The target is a carboxypeptidase regulatory-like domain-containing protein from Amycolatopsis.

Target sequence: MLFALEPTTPDAEILRMAGHREPAAAARGDEYTRSITFEGKNRTVVLTLTPSGEDTVRVDGWLAPPGALTVELRTGRGPLSTTSDERGRFAFDQVERGPVQLVVRDNGTTLTPSIVV

Starting nanobody, numbered sequentially along the chain: QVQLQQSGGGLVQAGGSLRLSCAASGRTSSIYFMGWFRQAPGKEREFVGGIFWDPRIATYADSVRGRFTISRDDAKATVYLQMNSLKPEDTAVYYCATGSGFLPGFEAEEYDIWGQGTQVTVSS

Co-folded model of the target and the binder:
């Protein structure tokens, strides 16, 4: 099991992957920026994954509704944490390739499925 | 490539309303987010709001939240900026813009395709 979903929390919202996009201008060979959208009843998250090194990516994100919230990224090397800005943007630099899961904390907990970066 | 053609604008008294349009043409499937900016005399362009192409979600600058609404006509690749409760400080040239990024850009430098601009003047 990859870095598994958080143990069942009765009030957690689990988002669904709703879309995946690759910009045509960025694609060359296997290295390109791509976008993944996660949607749920109360929250949408858009992530952008950009190669940043041989074994790393940059993860940029946007929260809807916007707001300054604690955002965690669970990775193979442990959790990373940041705070989104008041417009809902956040970023994680130099994320090791592999499975990750995003967690948004706002009185309750919102989870994405695991994705591979 | 994408071209943006703006319309609407003009002179209106404070408290009034205007609707601006931004029609996209060309490779519109490459549009991810359409932003609206404005530039008052002697100032830099500032973010007003914008809308994702998919999912269709809008976001707004604090100065216009609750007064301005952004919507999109799927069939026409056209974005609208409905401006209500206009104030003299809303006087500016308004621009629509798009770029190569997937996420909302809040700075003009993040955008590389711009409409021609539309003057909005709000008199007291």
């Amino acid at each position: 099991m990859l870095f598994a979903l958080e143990p069942t929390t009765p009030d957690a919202e689990i988002l669904r992957m709703a879309g995946h996009r690759e910009p045509a201008a960025a694609a060359r060979g296997d290295e390109y920026t791509r976008s993944i959208t996660f949607e749920g009843k109360n929250r949408t998250v858009v992530l952008t994954l950009t190669p940043s090194g041989e074994d790393t990516v940059r993860v940029d994100g946007w929260l809807a509704p916007p707001g300054a919230l604690t955002v965690e990224l669970r990775t193979g090397r442990g959790p990373l944490s940041t705070t989104s800005d008041e417009r809902g943007r956040f970023a994680f630099d130099q994320v090791e390739r592999g499975p990750v899961q995003l967690v948004v904390r706002d009185n309750g907990t919102t989870l994405t499925p695991s994705i591979v970066v | 490539q994408v071209q943006l053609q703006q319309s609407g604008g003009g002179l209106v008294q404070a408290g009034g309303s205007l609707r601006l349009s931004c029609a996209a043409s060309g490779r519109t499937s490459s549009i991810y987010f359409m932003g609206w900016f404005r530039q008052a005399p002697g100032k830099e362009r500032e973010f007003v709001g914008g809308i994702f192409w998919d999912p269709r979600i809008a976001t707004y600058a604090d100065s216009v939240r609750g007064r301005f609404t952004i919507s999109r006509d799927d069939a026409k690749a056209t974005v609208y900026l409905q401006m209500n409760s206009l104030k003299p400080e809303d006087t500016a040239v308004y621009y629509c813009a798009t770029g190569s990024g997937f996420l909302p850009g809040f700075e003009a430098e993040e955008y590389d395709i711009w409409g021609q601009g539309t003057q909005v003047t709000v008199s007291s």

All structures here are computed rather than measured, so every effect on binding is a prediction.

## Trial 1: L103V

Would L103V be worth keeping? Not especially: predicted binding hardly changes, and the starting sequence remains the working design. In the binder's CDR3, Leu103 rests against target Val46, Thr48, Asp60, Gly61 and Arg89. The shorter valine keeps only the last three. The pose shifts, and binder Tyr32 and Phe102 find new contacts that may offset the losses, though Phe102 also gives some up.

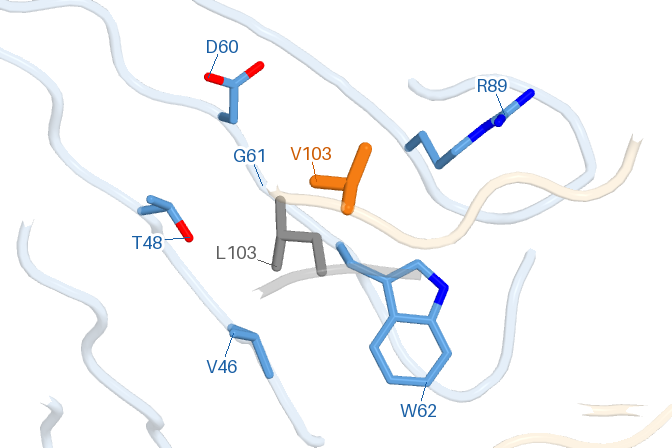
L103V near target Val46, Thr48, Asp60, Gly61 and Arg89, with the old side chain gray, the new one orange and target residues blue. Each close-up shows one of several predicted models, with close polar atoms joined by dashes; the discussion ignores those that don't recur across predictions.

## Trial 2: P104Y

Does P104Y impair predicted binding? Yes, severely, so it is dropped. The binder's Pro104, in CDR3, lies against target Trp62, and its backbone hydrogen-bonds to target Arg89. With tyrosine, the binder cannot be placed reliably. Proline restricts the backbone, and that may hold the loop in shape for both interactions.

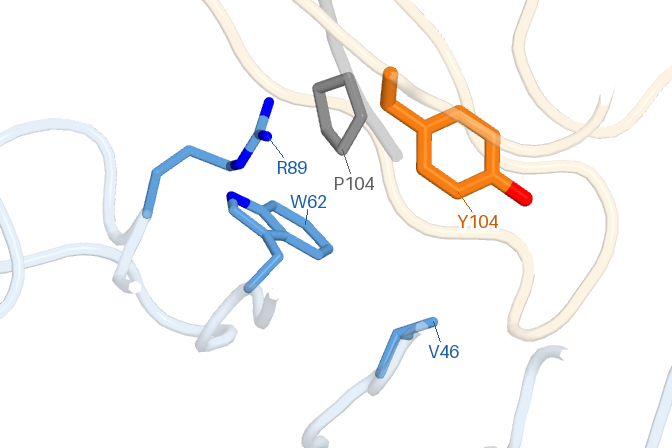
P104Y laid onto the earlier pose, near target Val46, Trp62 and Arg89.

## Trial 3: D54E

Should D54E be considered a gain-of-binding swap? Yes, predicted binding improves, and it enters the working design. Asp54 in the binder's CDR2 only grazes target Arg21. Glutamate keeps the negative charge, reaches farther and also brushes target Thr37. Extra reach near a positive arginine could help, but such faint contacts explain little.

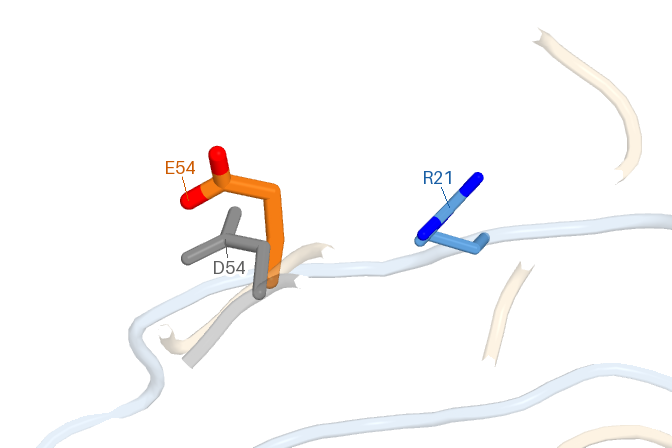
D54E beside target Arg21.

## Trial 4: F102L

True or false: the F102L variant is predicted to bind less tightly than the working design. True, and phenylalanine stays. The binder's Phe102, in CDR3, spreads across target Arg21, Glu22, Pro23, Thr33, Arg34, Ser35 and Thr48. Leucine retains just Pro23, Thr33 and Thr48, while binder Tyr32 picks up Pro23. A broad, flat ring seems to cover this patch better than a smaller, branched side chain.

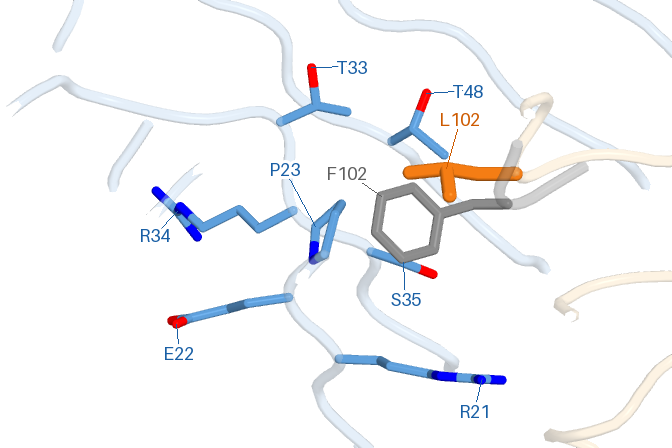
F102L among target Arg21, Glu22, Pro23, Thr33, Arg34, Ser35 and Thr48.

## Trial 5: R27I and F52L

If R27I and F52L were adopted together, would they be worth keeping? Yes, modeled binding improves, and both join the working design. In the binder's CDR1, Arg27 skims target Ala25, whereas isoleucine makes no lasting contact. In CDR2, Phe52 touches target Val46 and Trp62, and leucine keeps only Trp62. Meanwhile binder Pro55 gains target Glu39, and binder Ile57 gains target Ala64. CDR2 may be settling closer, but neither swap can be credited alone.

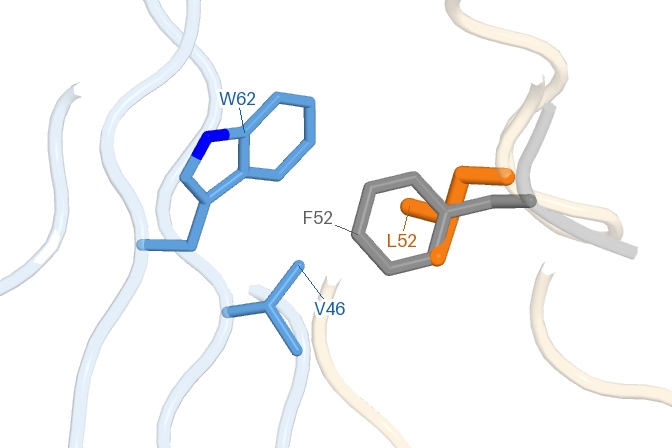
F52L near target Val46 and Trp62.

## Trial 6: W53V

Does W53V weaken modeled binding? No, it improves it and is carried forward. The binder's bulky Trp53, in CDR2, makes only glancing contact with target Arg21, and valine has no consistent target partner. Binder Glu54 now settles against Arg21, while binder Pro55 leaves target Glu39. Removing the large ring may give its acidic neighbor better access to the arginine.

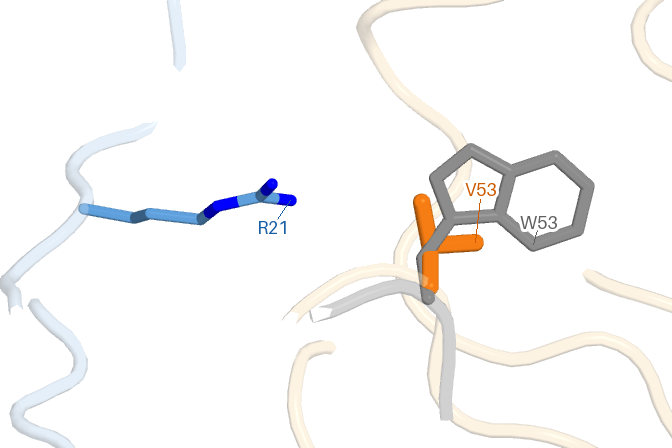
W53V near target Arg21.

## Trial 7: I57Y

Does I57Y count as a gain in binding? No, the predicted loss is large, and isoleucine stays. In the binder's CDR2, Ile57 nestles against target Thr44, Trp62 and Ala64, all in strands. Tyrosine leaves the binding arrangement uncertain. Its long ring and polar tip may be a poor match for a spot that suits a compact hydrophobic group.

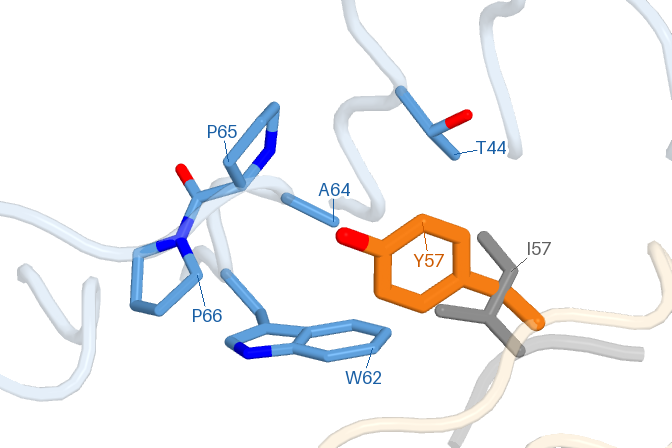
I57Y near target Thr44, Trp62, Ala64, Pro65 and Pro66.

## Trial 8: L52R and L103R

True or false: combining L52R and L103R loosens predicted binding. True, by a wide margin, and neither is kept. Binder Leu52 leans on target Trp62, while binder Leu103 covers the strand surface from target Val46 to Arg89. The double variant yields no dependable pose. Both swaps put positive charge into hydrophobic contacts, one close to target Arg89, so either or both could be responsible.

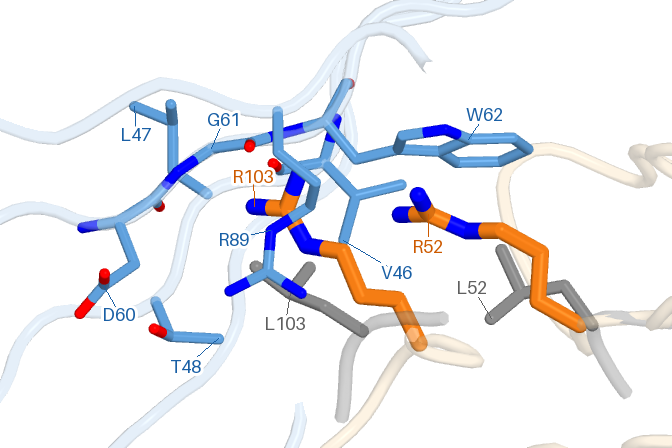
L52R and L103R laid onto the earlier pose, near target Val46, Thr48, Asp60, Trp62 and Arg89.

## Trial 9: E54W and I57N

Would E54W with I57N be worth adopting? No, computed binding falls steeply, and the working design stands. Binder Glu54 lies against target Arg21, and binder Ile57 against target Thr44, Trp62 and Ala64. After the swaps, no trustworthy placement emerges. Tryptophan removes a complementary charge and asparagine makes a hydrophobic contact polar, but their effects cannot be separated here.

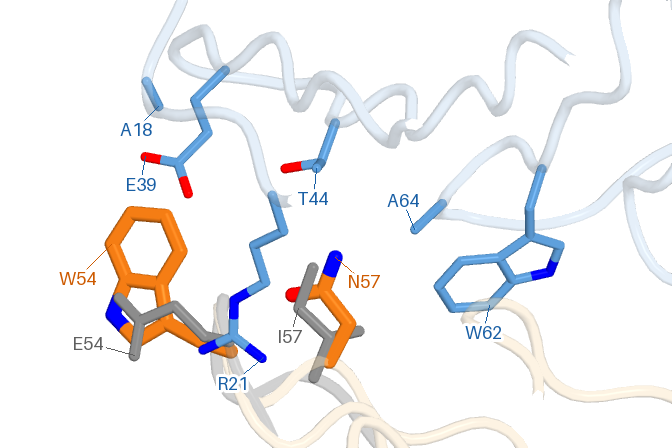
E54W and I57N laid onto the earlier pose, near target Arg21, Thr44, Trp62 and Ala64.

## Trial 10: P104N

Is P104N expected to impair binding? Yes, heavily, and it is set aside. Binder Pro104's contact with target Trp62 and backbone hydrogen bond to target Arg89 again give way to an uncertain pose. Asparagine is much smaller than tyrosine, so bulk alone is an unlikely explanation. What both lack is proline's backbone-constraining ring.

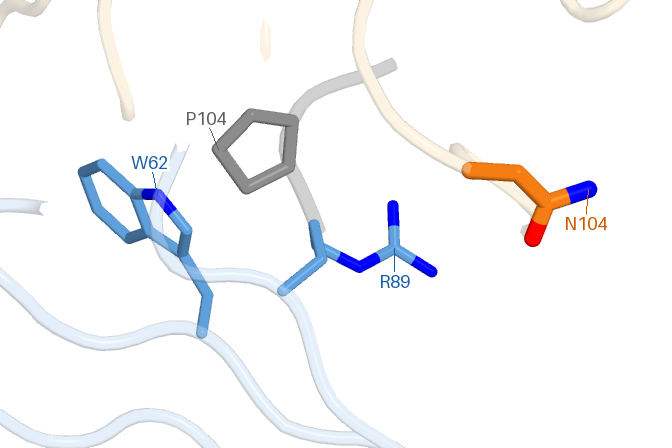
P104N laid onto the earlier pose, beside target Trp62 and Arg89.

## Trial 11: Y32D

Should Y32D be considered a gain-of-binding swap? No, predicted binding drops sharply, so tyrosine remains. In the binder's CDR1, Tyr32 rests against target Arg21. Aspartate forms a salt bridge with that arginine, while binder Glu54 loses its contact there. An exposed salt bridge competes with water and may not repay the lost aromatic surface; the two acids may also compete for one partner.

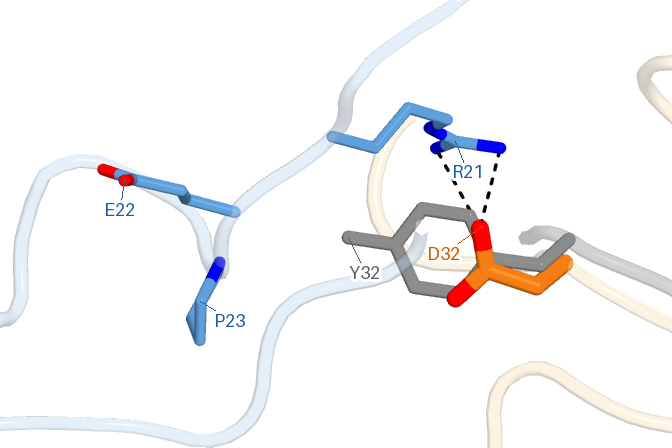
Y32D near target Arg21, Glu22 and Pro23.

## Trial 12: G105A

True or false: G105A gives weaker predicted binding than the working design. False; the modeled binding is tighter, and the swap is kept. Gly105 in the binder's CDR3 has no regular target contact, and alanine lightly touches target Arg89. Binder Pro55 gains target Val46, while binder Glu54 no longer rests against target Arg21. Alanine is less flexible than glycine, so a steadier loop may matter more than the small new contact.

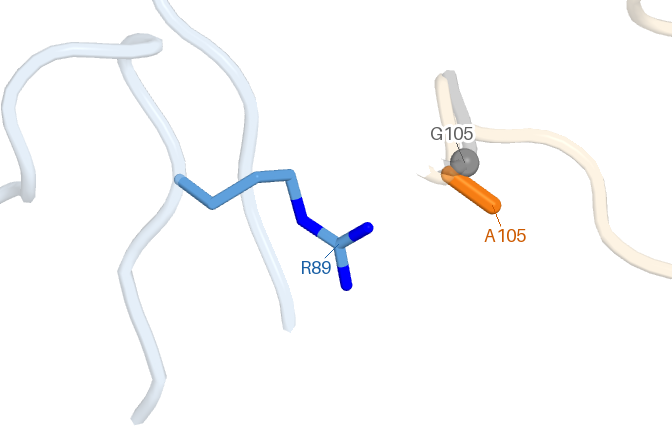
G105A beside target Arg89.

## Trial 13: P104W

If P104W were adopted, would binding benefit? No, it is predicted to decline greatly, and proline stays. The binder takes a different pose, with its Trp104 against target Ile14 in place of proline's partners, target Trp62 and Arg89. That contact belongs to another arrangement altogether, which again suggests that proline supports the original one.

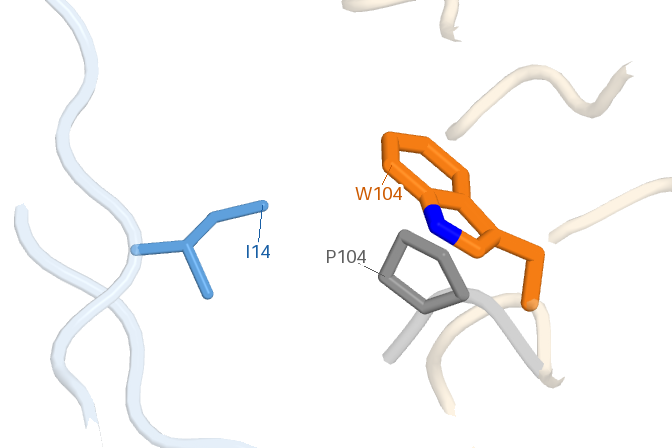
P104W near target Ile14, with the old binder laid onto the new pose.

## Trial 14: P55Y and P104L

Do P55Y and P104L together impair predicted binding? Yes, drastically, and both are discarded. Binder Pro55, in CDR2, sits against target Thr37 and Val46, while binder Pro104 engages target Trp62 and Arg89. With both replaced, the pose is unresolved. Losing Pro104 could be enough, given the earlier swaps there, so this says little about position 55.

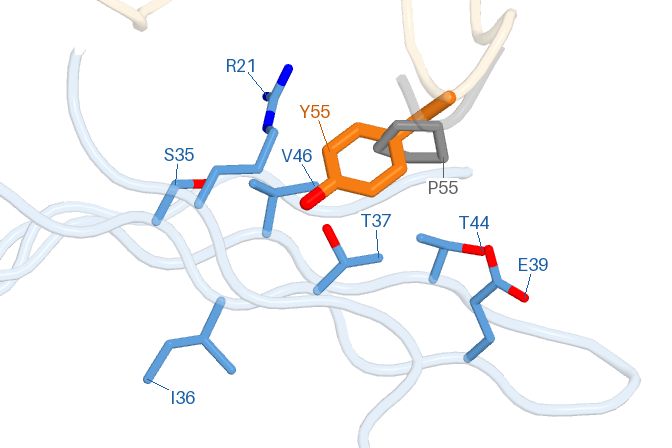
P55Y laid onto the earlier pose, near target Thr37, Glu39, Thr44 and Val46.

## Trial 15: I57P

Is I57P a gain-of-binding swap? No, computed binding is far weaker, and it is not retained. Like the binder's isoleucine, proline touches target Thr44, Trp62 and Ala64. However, binder Tyr32 loses a hydrogen bond to the backbone of target Ala24, and binder Pro55 trades target Val46 for Glu39. Proline may strain CDR2 or fill the spot less well, though the contacts do not fully explain so large a drop.

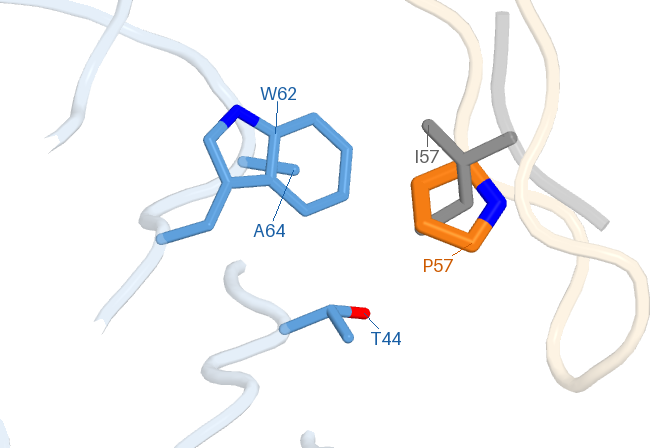
I57P against target Thr44, Trp62 and Ala64.

## Trial 16: F102L and L103F

True or false: the variant with F102L and L103F is expected to bind less tightly. True, much less, and the working design is unchanged. Binder Phe102 covers the patch around target Pro23 and Thr33, and binder Leu103 the one around target Val46 and Asp60. Exchanging their side chains leaves no convincing pose. F102L alone was unfavorable in an earlier design; a ring at 103 may add crowding, but it is never tested alone.

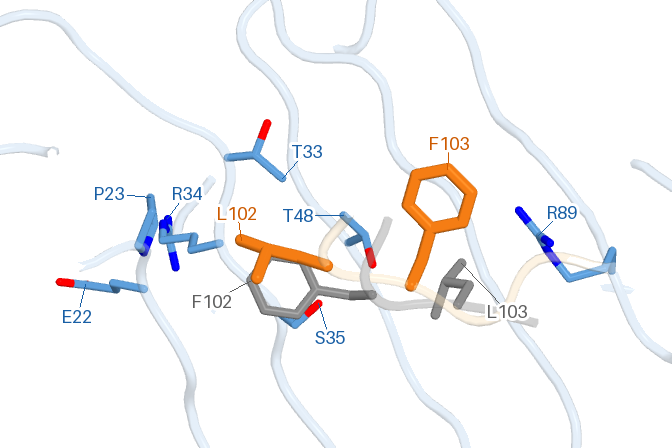
F102L and L103F near target Pro23, Thr33, Ser35, Thr48 and Arg89.

## The resulting design

The best design overall comes from trial 12 and carries R27I, F52L, W53V, D54E and G105A. It is predicted to bind far better than the start, with a confidently modeled interface.

Final sequence: QVQLQQSGGGLVQAGGSLRLSCAASGITSSIYFMGWFRQAPGKEREFVGGILVEPRIATYADSVRGRFTISRDDAKATVYLQMNSLKPEDTAVYYCATGSGFLPAFEAEEYDIWGQGTQVTVSS

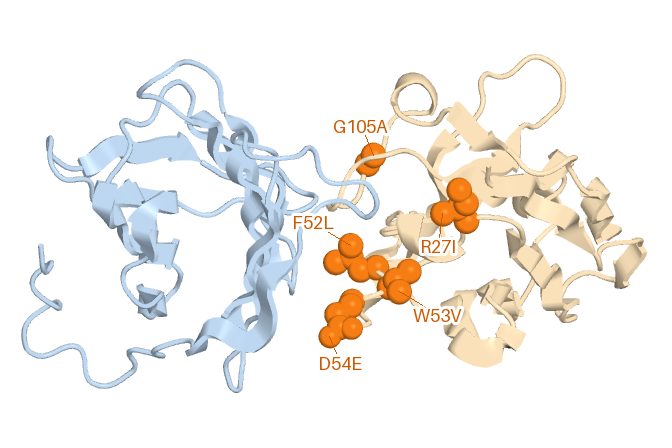
The final complex, with the target pale blue, the binder pale orange and side chains that differ from the start as orange spheres.

## What this target wants

The predictions favor hydrophobic cover of the target's strands. Binder Leu52, Ile57, Thr59 and Pro104 gather around target Trp62, with binder Pro55 nearby on target Thr37 and Val46. Isoleucine is preferred at 57, and proline at 104, whose backbone hydrogen-bonds to target Arg89. Binder Leu103 and Phe106 also meet that arginine. Position 103 tolerates valine as well as leucine, and 105 favors alanine over glycine.

Around target Arg21, the models favor aromatic rings at binder positions 32 and 102, a small side chain at 53, and glutamate at 54, which in the final design makes a backbone hydrogen bond to that arginine. Binder Asp62 lies near the like-charged target Glu86, a possible repulsion left untested.

The predictions argue against replacing binder Pro104, putting tyrosine or proline at 57, shrinking Phe102, or trading Tyr32's ring for a salt bridge. Charged or polar residues at the hydrophobic contacts 52, 57 and 103 also look risky, though arginine and asparagine appear there only in paired swaps.